The starting design is a nanobody directed at a Rieske domain-containing protein from Sedentaria, and it rests against several of the target's strands and their adjoining loops. All structures and outcomes described here come from computation, not measurement.

Target sequence: MADSNWHKVGDVTSLSRRRCHPLYAETNKNDDLVLLFARGQFHAMEAWCSHLGGPLFKGDIEDFQGRPHIMCPWHGYMFDVEKGTNSIGLRQEVFPTKVEEGHVWVQYKCPLKLEPIGR

Starting binder sequence: DVQLQASGGGSVQAGGSLRLSCVASQNISIFTTLGWYRQVPGSQRERVALIYLDIIDYAGSVEGRFTISRDNAKNSIYLQMNNLKPEDSAVYYCRAVRGGQYWGQGTQVTVSS

Here is the predicted structure of the unmutated complex.
């Protein structure tokens, strides 16, 4: 049996209307993810920039060298949305996504919500 | 706080050239990202050209016609626009990113047929 922790995060139609959504982890703020929508596909990665913790869900998605990247709004570092890598060796951990029966799913260690969690 | 002053826009016939300038109030060598964007009323702002950690990248629609460059001694970035087309008409904005995002006030480019 796959040790898969797939969590439903929302409706495809609704989530595809914006490029970025914060996904709030039930565990703690540092576990939050950002859901990215680029070129018709969803991607999930750590919400907080690996440089100094900037909020990637507030950033812009930019095409760079033929691939979509998320640009941190604080210092402008860009991360490949699929690979989580950048040109100077910073990394964002990325997590599998899938679309099934009109819903977006993310493989992650805990449930994720679209609304802020009061903790 | 960083101020960006854009200039160099104007009216030109198709096939013509313009050079945009953007002067920063601080040393531009510190910025991770420098770029030019453009916007037509009623549309989203679109990327034209970037300098990201010395790597230059262009939108496909302007590649081969536009050249972004910088002069650190003058705290300036430039956009050389050659072989202009009517679809290049827009307000052009410069952008700098580090410790926040900073935008120039915009400069109008109008290309007539």
């Amino acid at each position: 049996m796959a040790d898969s922790n797939w969590h439903k995060v929302g409706d495809v139609t609704s989530l595809s209307r914006r490029r970025c959504h914060p996904l709030y982890a039930e565990t703690n703020k540092n576990d939050d993810l950002v859901l990215l929508f680029a070129r018709g596909q969803f991607h999930a990665m750590e919400a907080w920039c690996s440089h100094l913790g900037g909020p990637l869900f507030k950033g812009d998605i930019e095409d760079f060298q033929g691939r979509p990247h998320i640009m941190c709004p604080w210092h402008g570092y860009m991360f490949d949305v699929e690979k989580g890598t950048n040109s100077i060796g910073l990394r964002q951990e990325v997590f599998p996504t899938k679309v099934e029966e009109g819903h977006v799913w993310v493989q992650y260690k805990c449930p994720l919500k679209l609304e802020p969690i009061g903790r | 706080d960083v101020q960006l002053q854009a200039s160099g826009g104007g009216s030109v016939q198709a096939g013509g050239s313009l050079r945009l300038s953007c002067v920063a109030s601080q040393n531009i060598s510190i910025f991770t990202t420098l770029g030019w964007y453009r916007q037509v009323p009623g549309s989203q702002r679109e990327r034209v050209a970037l300098i990201y950690l010395d790597i230059i990248d262009y939108a496909g629609s302007v590649e081969g016609r536009f050249t972004i460059s910088r002069d650190n001694a003058k705290n300036s970035i430039y956009l050389q626009m050659n072989n202009l087309k009517p679809e290049d008409s827009a307000v052009y904005y410069c952008r700098a990113v580090r410790g926040g995002q900073y935008w120039g006030q915009g400069t109008q480019v109008t290309v007539s047929s």

Residues are numbered sequentially along each chain, not by an antibody scheme. In the binder's CDR1, Thr32 and Thr33 hydrogen-bond to the target backbone at His75 and Gly76. CDR2 lies against target Phe64, Tyr77 and Met78, while CDR3 runs along the target from Pro73 to Gly76. Binder Arg95 forms salt bridges with target Asp60 and Glu62, and the framework's Tyr37 and Arg47 hydrogen-bond to target Glu62 and the Asp63 backbone, respectively. Each step modifies the parent, meaning the best design so far, and is judged against it.

Step 1. Binder Tyr52 lies against target Phe64, Tyr77 and Met78 and hydrogen-bonds to the Met78 backbone. What does Y52S do?

Prediction: The variant is inferior by the score and is dropped. It cannot be placed reliably on the target, so its contacts are unknown. Serine is probably too short to cover the surface that the ring spans.

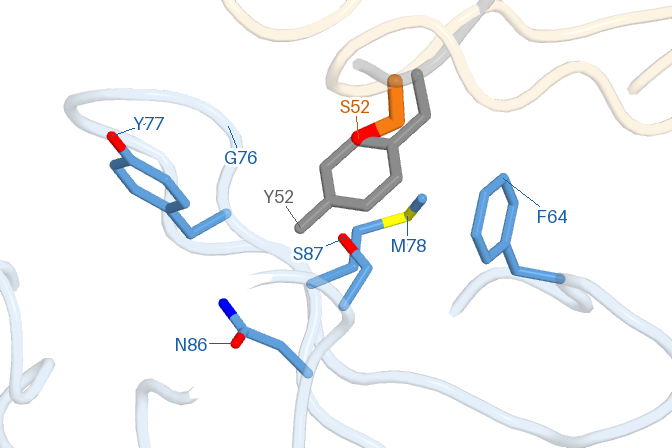
Y52S, with the old side chain in gray, the new one in orange and target residues, including Phe64, Tyr77 and Met78, in blue. Each close-up shows one of several predicted models, with close polar atoms joined by dashes; the discussion ignores those that don't recur across predictions.

Step 2. Binder Asp57 touches target Phe64 and bonds to the Gln65 backbone, while binder Gly100 shares a backbone hydrogen bond with target Trp74. How does D57Y/G100Y fare?

Prediction: The calculation disfavors it, and the parent stays. No dependable structure emerges. Either new ring might crowd the interface, but their effects cannot be separated.

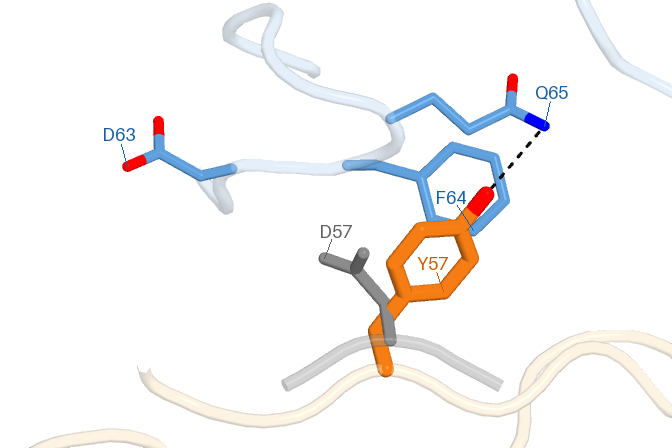
D57Y beside target Asp63, Phe64 and Gln65.

Step 3. Binder Gly99 also bonds backbone to backbone with target Trp74. What happens in Y52H/G99L, which replaces it along with the tyrosine against target Phe64, Tyr77 and Met78?

Prediction: The pair is predicted to be neutral and is not kept. Binder His52 retains the tyrosine's packing partners but bonds to the target's Gly76 backbone. Binder Leu99 keeps its backbone bond and reaches target His75, and binder Gly100 gains a backbone bond to target Pro73. Another polar ring can apparently stand in at position 52, although the leucine could be masking a loss.

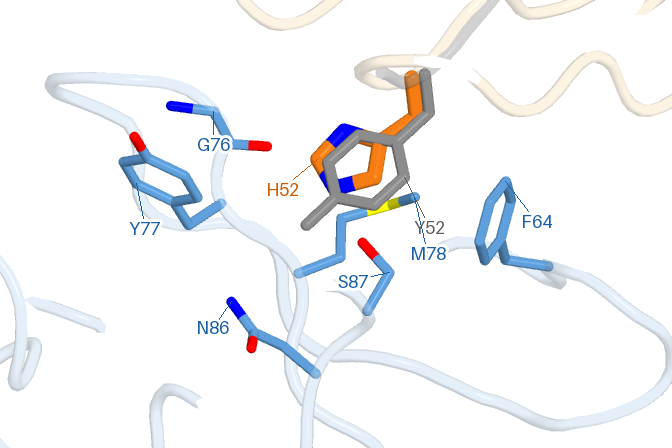
Y52H among target Phe64, Gly76, Tyr77 and Met78.

Step 4. Binder Arg98 only grazes target Trp74, His75 and Tyr77, and binder Gly99 offers just its backbone bond to Trp74. What follows from R98Y/G99Y?

Prediction: Predicted affinity increases, and this becomes the parent. Both tyrosines rest on target His75. Binder Tyr99 also lies against target Trp74 while keeping the backbone bond, and binder Gly100 gains one to target Pro73. The added rings plausibly suit this aromatic loop, though neither can be credited alone.

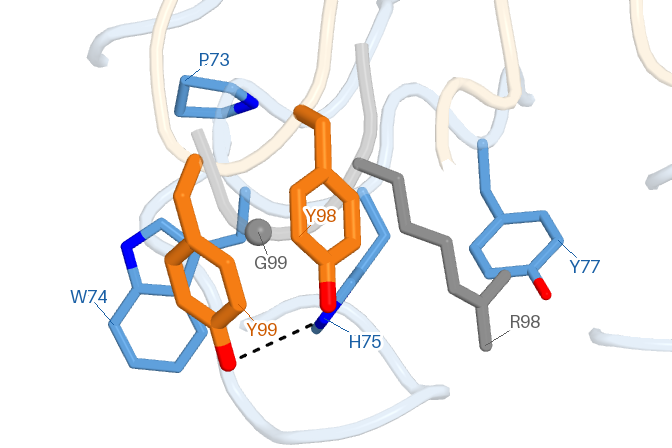
R98Y/G99Y near target Pro73, Trp74, His75 and Tyr77.

Step 5. Binder Thr32 bonds to the target's His75 backbone and touches His75 and Tyr77; binder Leu53 meets target Tyr77 and Ile88. What is the effect of T32S/L53F?

Prediction: Predicted affinity is about unchanged, so the parent remains. Binder Ser32 keeps the hydrogen bond but loses the packing, Phe53 meets the same partners as the leucine, and binder Leu50 now touches target Phe64 and Met78. Gains and losses may cancel.

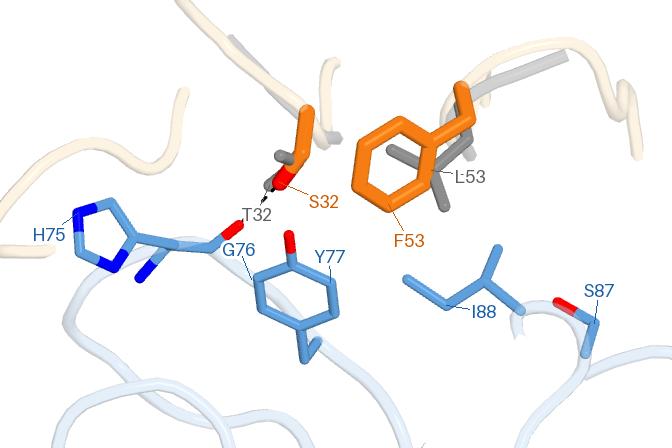
T32S/L53F with target His75, Tyr77 and Ile88.

Step 6. In this parent, binder Gln101 hydrogen-bonds to target Asp60. How does the shorter amide of Q101N compare?

Prediction: It is roughly level by the score and is not adopted. Binder Asn101 scarcely reaches target Asp60, which suggests that the hydrogen bond contributes little.

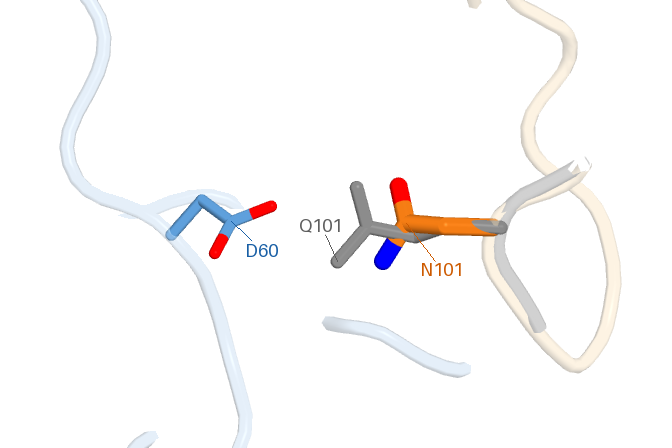
Q101N next to target Asp60.

Step 7. Binder Thr32 sits on target His75 and Tyr77. Binder Tyr52 meets target Phe64, Tyr77 and Met78, and in this parent also bonds to target Asn86. What does T32Y/Y52R bring?

Prediction: The result is a far poorer predicted binder, with no trustworthy placement, and it is discarded. Tyrosine may be too bulky at position 32, or arginine may bring an unpaired charge to a largely nonpolar patch.

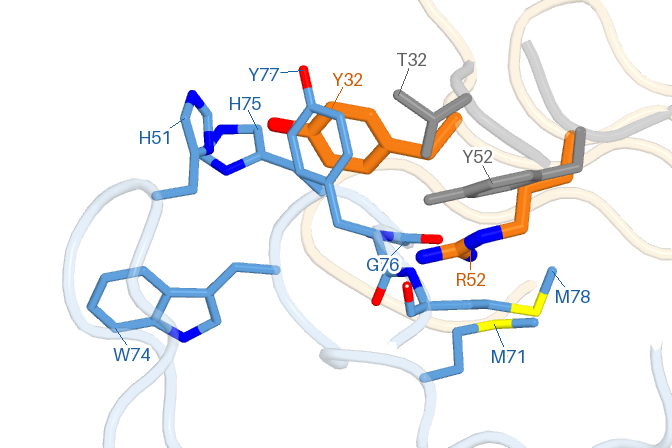
T32Y/Y52R laid onto the parent's pose, near target His75, Gly76, Tyr77 and Met78.

Step 8. Binder Leu53 contacts target Tyr77 and Ile88, and binder Arg95 pairs with target Asp60 and Glu62. What comes of L53R/R95F?

Prediction: It is strongly disfavored by the calculation and is set aside. The structure is too uncertain to read. Phenylalanine cannot form salt bridges and arginine puts charge where leucine made hydrophobic contacts, so either change could be responsible.

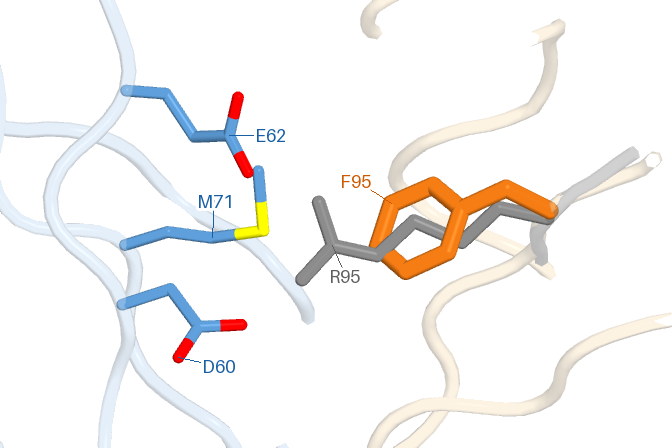
R95F laid onto the parent's pose, beside target Asp60, Glu62 and Met71.

Step 9. Besides packing its ring, binder Tyr52 hydrogen-bonds to target Asn86 and the Met78 backbone. Binder Gly100 bonds to the backbone of target Pro73. How does Y52F/G100L perform?

Prediction: Predicted affinity decreases sharply, and the parent stands. With no reliable model of the complex, the cause is open: phenylalanine lacks the hydrogen-bonding hydroxyl, and leucine may not fit where glycine does.

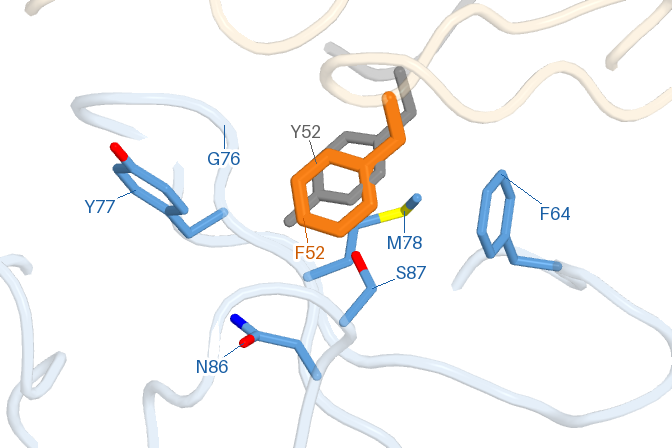
Y52F among target Phe64, Tyr77, Met78 and Asn86.

Step 10. Binder Tyr98 rests on target His75, close to the backbone bond between binder Gly100 and target Pro73. What about Y98Q/G100M?

Prediction: The pair is predicted to be deleterious and is dropped. Its position on the target is unresolved. Losing a ring, losing glycine's backbone freedom, or both could account for the decline.

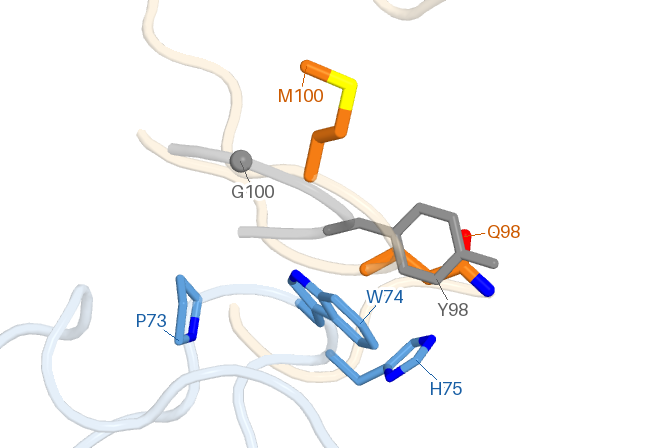
Y98Q/G100M along target Pro73, Trp74 and His75.

Step 11. Binder Thr32 touches target His75 and Tyr77 and bonds to the His75 backbone. What does T32L do alone?

Prediction: The calculation shows no real preference, and the parent is retained. Binder Leu32 keeps both packing partners without the hydrogen bond. Elsewhere, binder Leu50 and Val97 gain contact with target Met78 and Pro73, respectively, while binder Leu53 leaves target Tyr77. The threonine's bond seems replaceable.

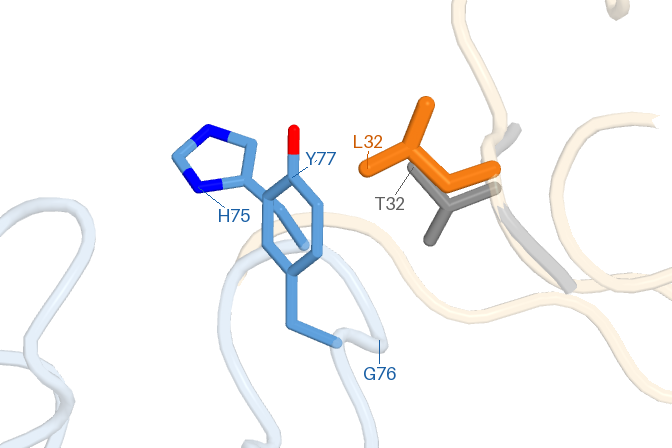
T32L against target His75, Gly76 and Tyr77.

Step 12. Binder Thr32 still meets target His75 and Tyr77, and binder Gln101 still bonds to target Asp60. How does T32I/Q101V compare?

Prediction: It is far superior by the score and becomes the parent. Binder Ile32 lies against target His75 and Tyr77, while binder Val101 only brushes target Met71 and Pro73. Binder Leu50 gains target Phe64 and Met78, and binder Val97 gains target Pro73; among the losses is binder Tyr52's bond to target Asn86.

These contacts resemble those of T32L and do not explain so large a gain. Isoleucine may help by keeping threonine's β-branched shape while adding nonpolar surface, but the valine could matter as much.

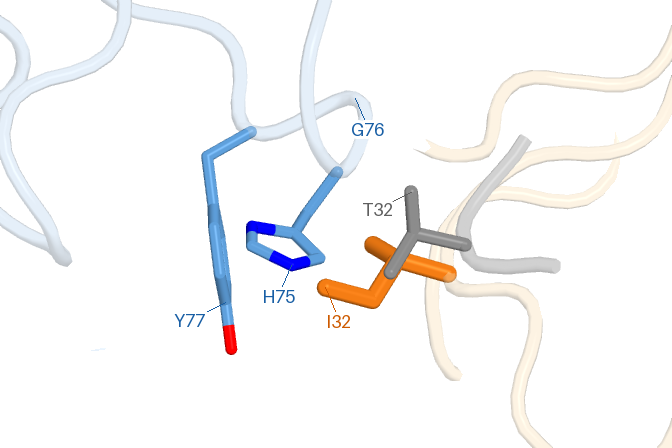
T32I against target His75, Gly76 and Tyr77.

Step 13. Binder Thr33 now touches target Gly76 without a hydrogen bond. What is expected of T33N?

Prediction: The change is predicted to be beneficial and is carried forward. Binder Asn33 keeps the contact and bonds to the target's Gly76 backbone, probably because its amide reaches farther than a threonine hydroxyl. Binder Arg47 also gains a salt bridge with target Glu62, although binder Leu50 leaves target Met78 and binder Asp57 loses its bond to target Gln65.

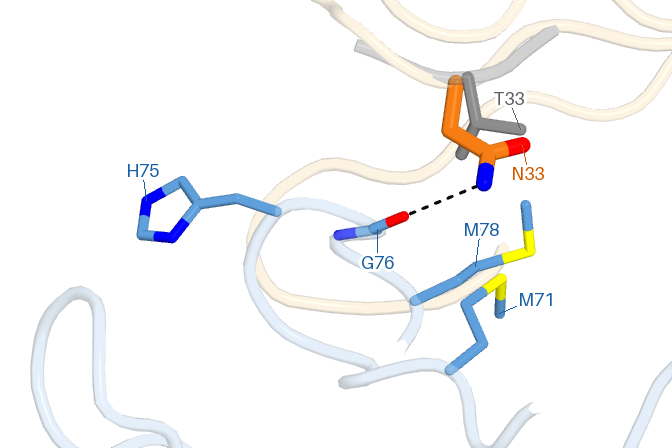
T33N near target Met71, His75, Gly76 and Met78.

Step 14. Binder Ile32 covers target His75, Gly76 and Tyr77, and binder Gly100 bonds to the backbone of target Pro73. Where does I32V/G100M land?

Prediction: It is a much poorer predicted binder and is not kept. Binder Val32 retains only target Tyr77, whereas binder Met100 preserves the backbone bond. Reduced packing is a plausible cause, but methionine at position 100 was also part of an earlier decline.

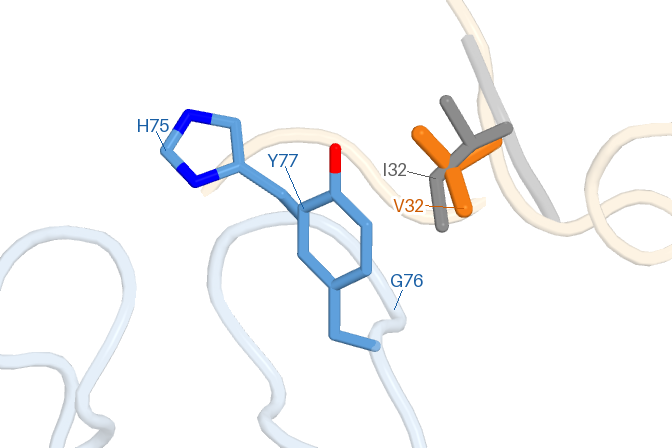
I32V beside target His75, Gly76 and Tyr77.

Step 15. Binder Ile55 touches target Phe64. Binder Tyr99 lies against target Trp74 and His75 and hydrogen-bonds with both. What results from I55E/Y99N?

Prediction: Predicted affinity decreases, leaving the parent in place. Binder Glu55 still meets target Phe64 and adds a bond to target Gln65. Binder Asn99 keeps the hydrogen bonds but not the packing, and binder Arg47 loses its salt bridge. The missing ring may be the cost, as may a charge beside the target's phenylalanine.

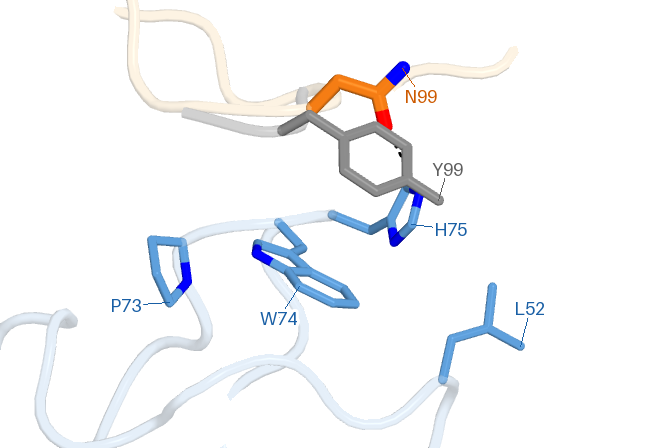
Y99N with target Leu52, Pro73, Trp74 and His75.

Step 16. Binder Asp57 now hardly reaches target Phe64 and Gln65, while binder Tyr98 rests on target His75. How does D57M/Y98I fare?

Prediction: The calculation strongly disfavors it, so the parent stays. Binder Met57 settles against target Phe64 and Gln65, but binder Ile98 only skims target Trp74 and His75, and binder Tyr37 loses its bond to target Glu62. Those losses may outweigh the new packing.

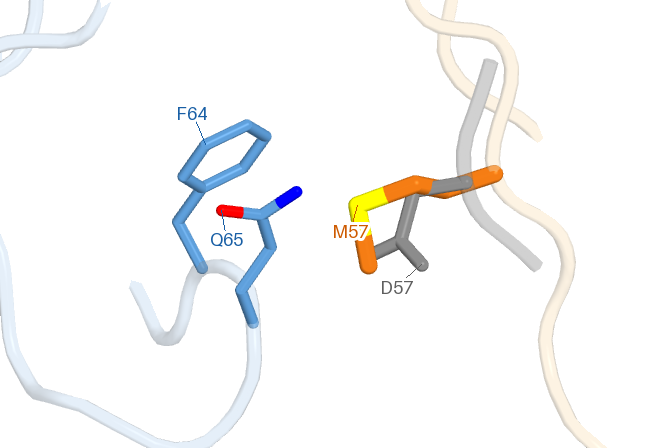
D57M beside target Phe64 and Gln65.

Step 17. Binder Arg95 pairs with target Glu62 and touches target Met71; binder Gly100 bonds to the backbone of target Pro73. What does R95K/G100S do?

Prediction: The variant is inferior by the score and is dropped. Both new residues preserve those interactions, yet binder Tyr98 loses contact with target His75. A subtle shift in CDR3, caused by either change, is one possible explanation.

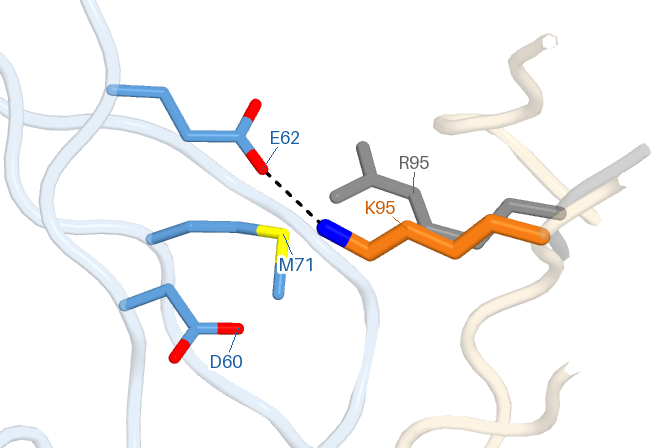
R95K near target Asp60, Glu62 and Met71.

Step 18. Binder Ile32 lies across target His75, Gly76 and Tyr77. What is the effect of I32R?

Prediction: It is predicted to be highly deleterious and is not adopted. Binder Arg32 makes only glancing contact with target His75 and Tyr77, and binder Arg47 loses its salt bridge to target Glu62. A long, charged side chain apparently cannot reproduce isoleucine's compact packing.

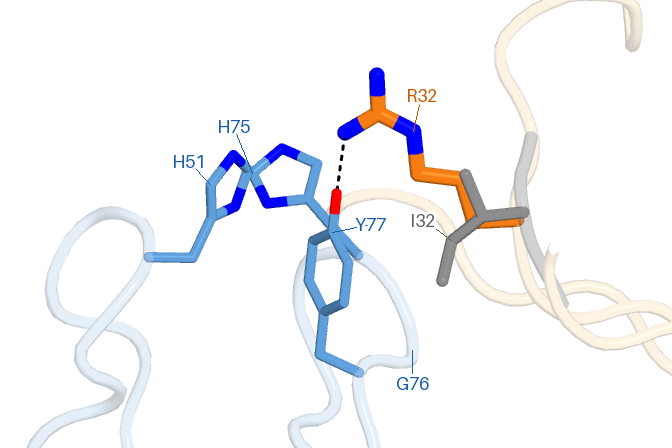
I32R with target His51, His75, Gly76 and Tyr77.

The best design overall is the one from step 13, carrying T32I/T33N/R98Y/G99Y/Q101V. It is a far better predicted binder than the start, and its interface is modelled with confidence.

Final binder sequence: DVQLQASGGGSVQAGGSLRLSCVASQNISIFINLGWYRQVPGSQRERVALIYLDIIDYAGSVEGRFTISRDNAKNSIYLQMNNLKPEDSAVYYCRAVYYGVYWGQGTQVTVSS

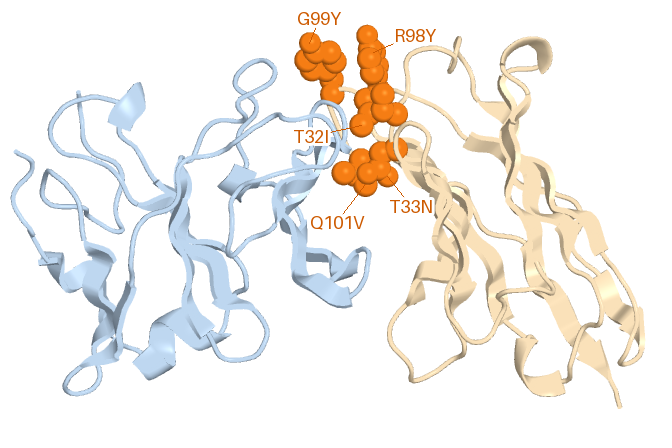
The whole final complex, with the target in pale blue, the binder in pale orange and the side chains that differ from the start as orange spheres.

The predictions favor a binder that covers the target from Pro73 to Tyr77 while hydrogen-bonding to that stretch's backbone. On the binder, this means isoleucine at 32, asparagine at 33 and tyrosines at 98 and 99, with valines at 97 and 101 against target Pro73. Only the benefit of Asn33 is isolated; the other retained changes arrive in pairs.

The target's Phe64, Tyr77 and Met78 patch appears to suit a ring that can hydrogen-bond at binder position 52, with nonpolar Leu50, Leu53 and Ile55 around it. Target Glu62 is met by the binder's positively charged Arg47 and Arg95 and by its Tyr37.

The predictions argue against arginine at binder position 32 and serine at 52, each disfavored alone. With less certainty, because the changes are paired, they favor keeping the binder's Arg95, both CDR3 tyrosines at 98 and 99, and Gly100: every variant that replaces this glycine is a poorer predicted binder, even when its backbone bond survives.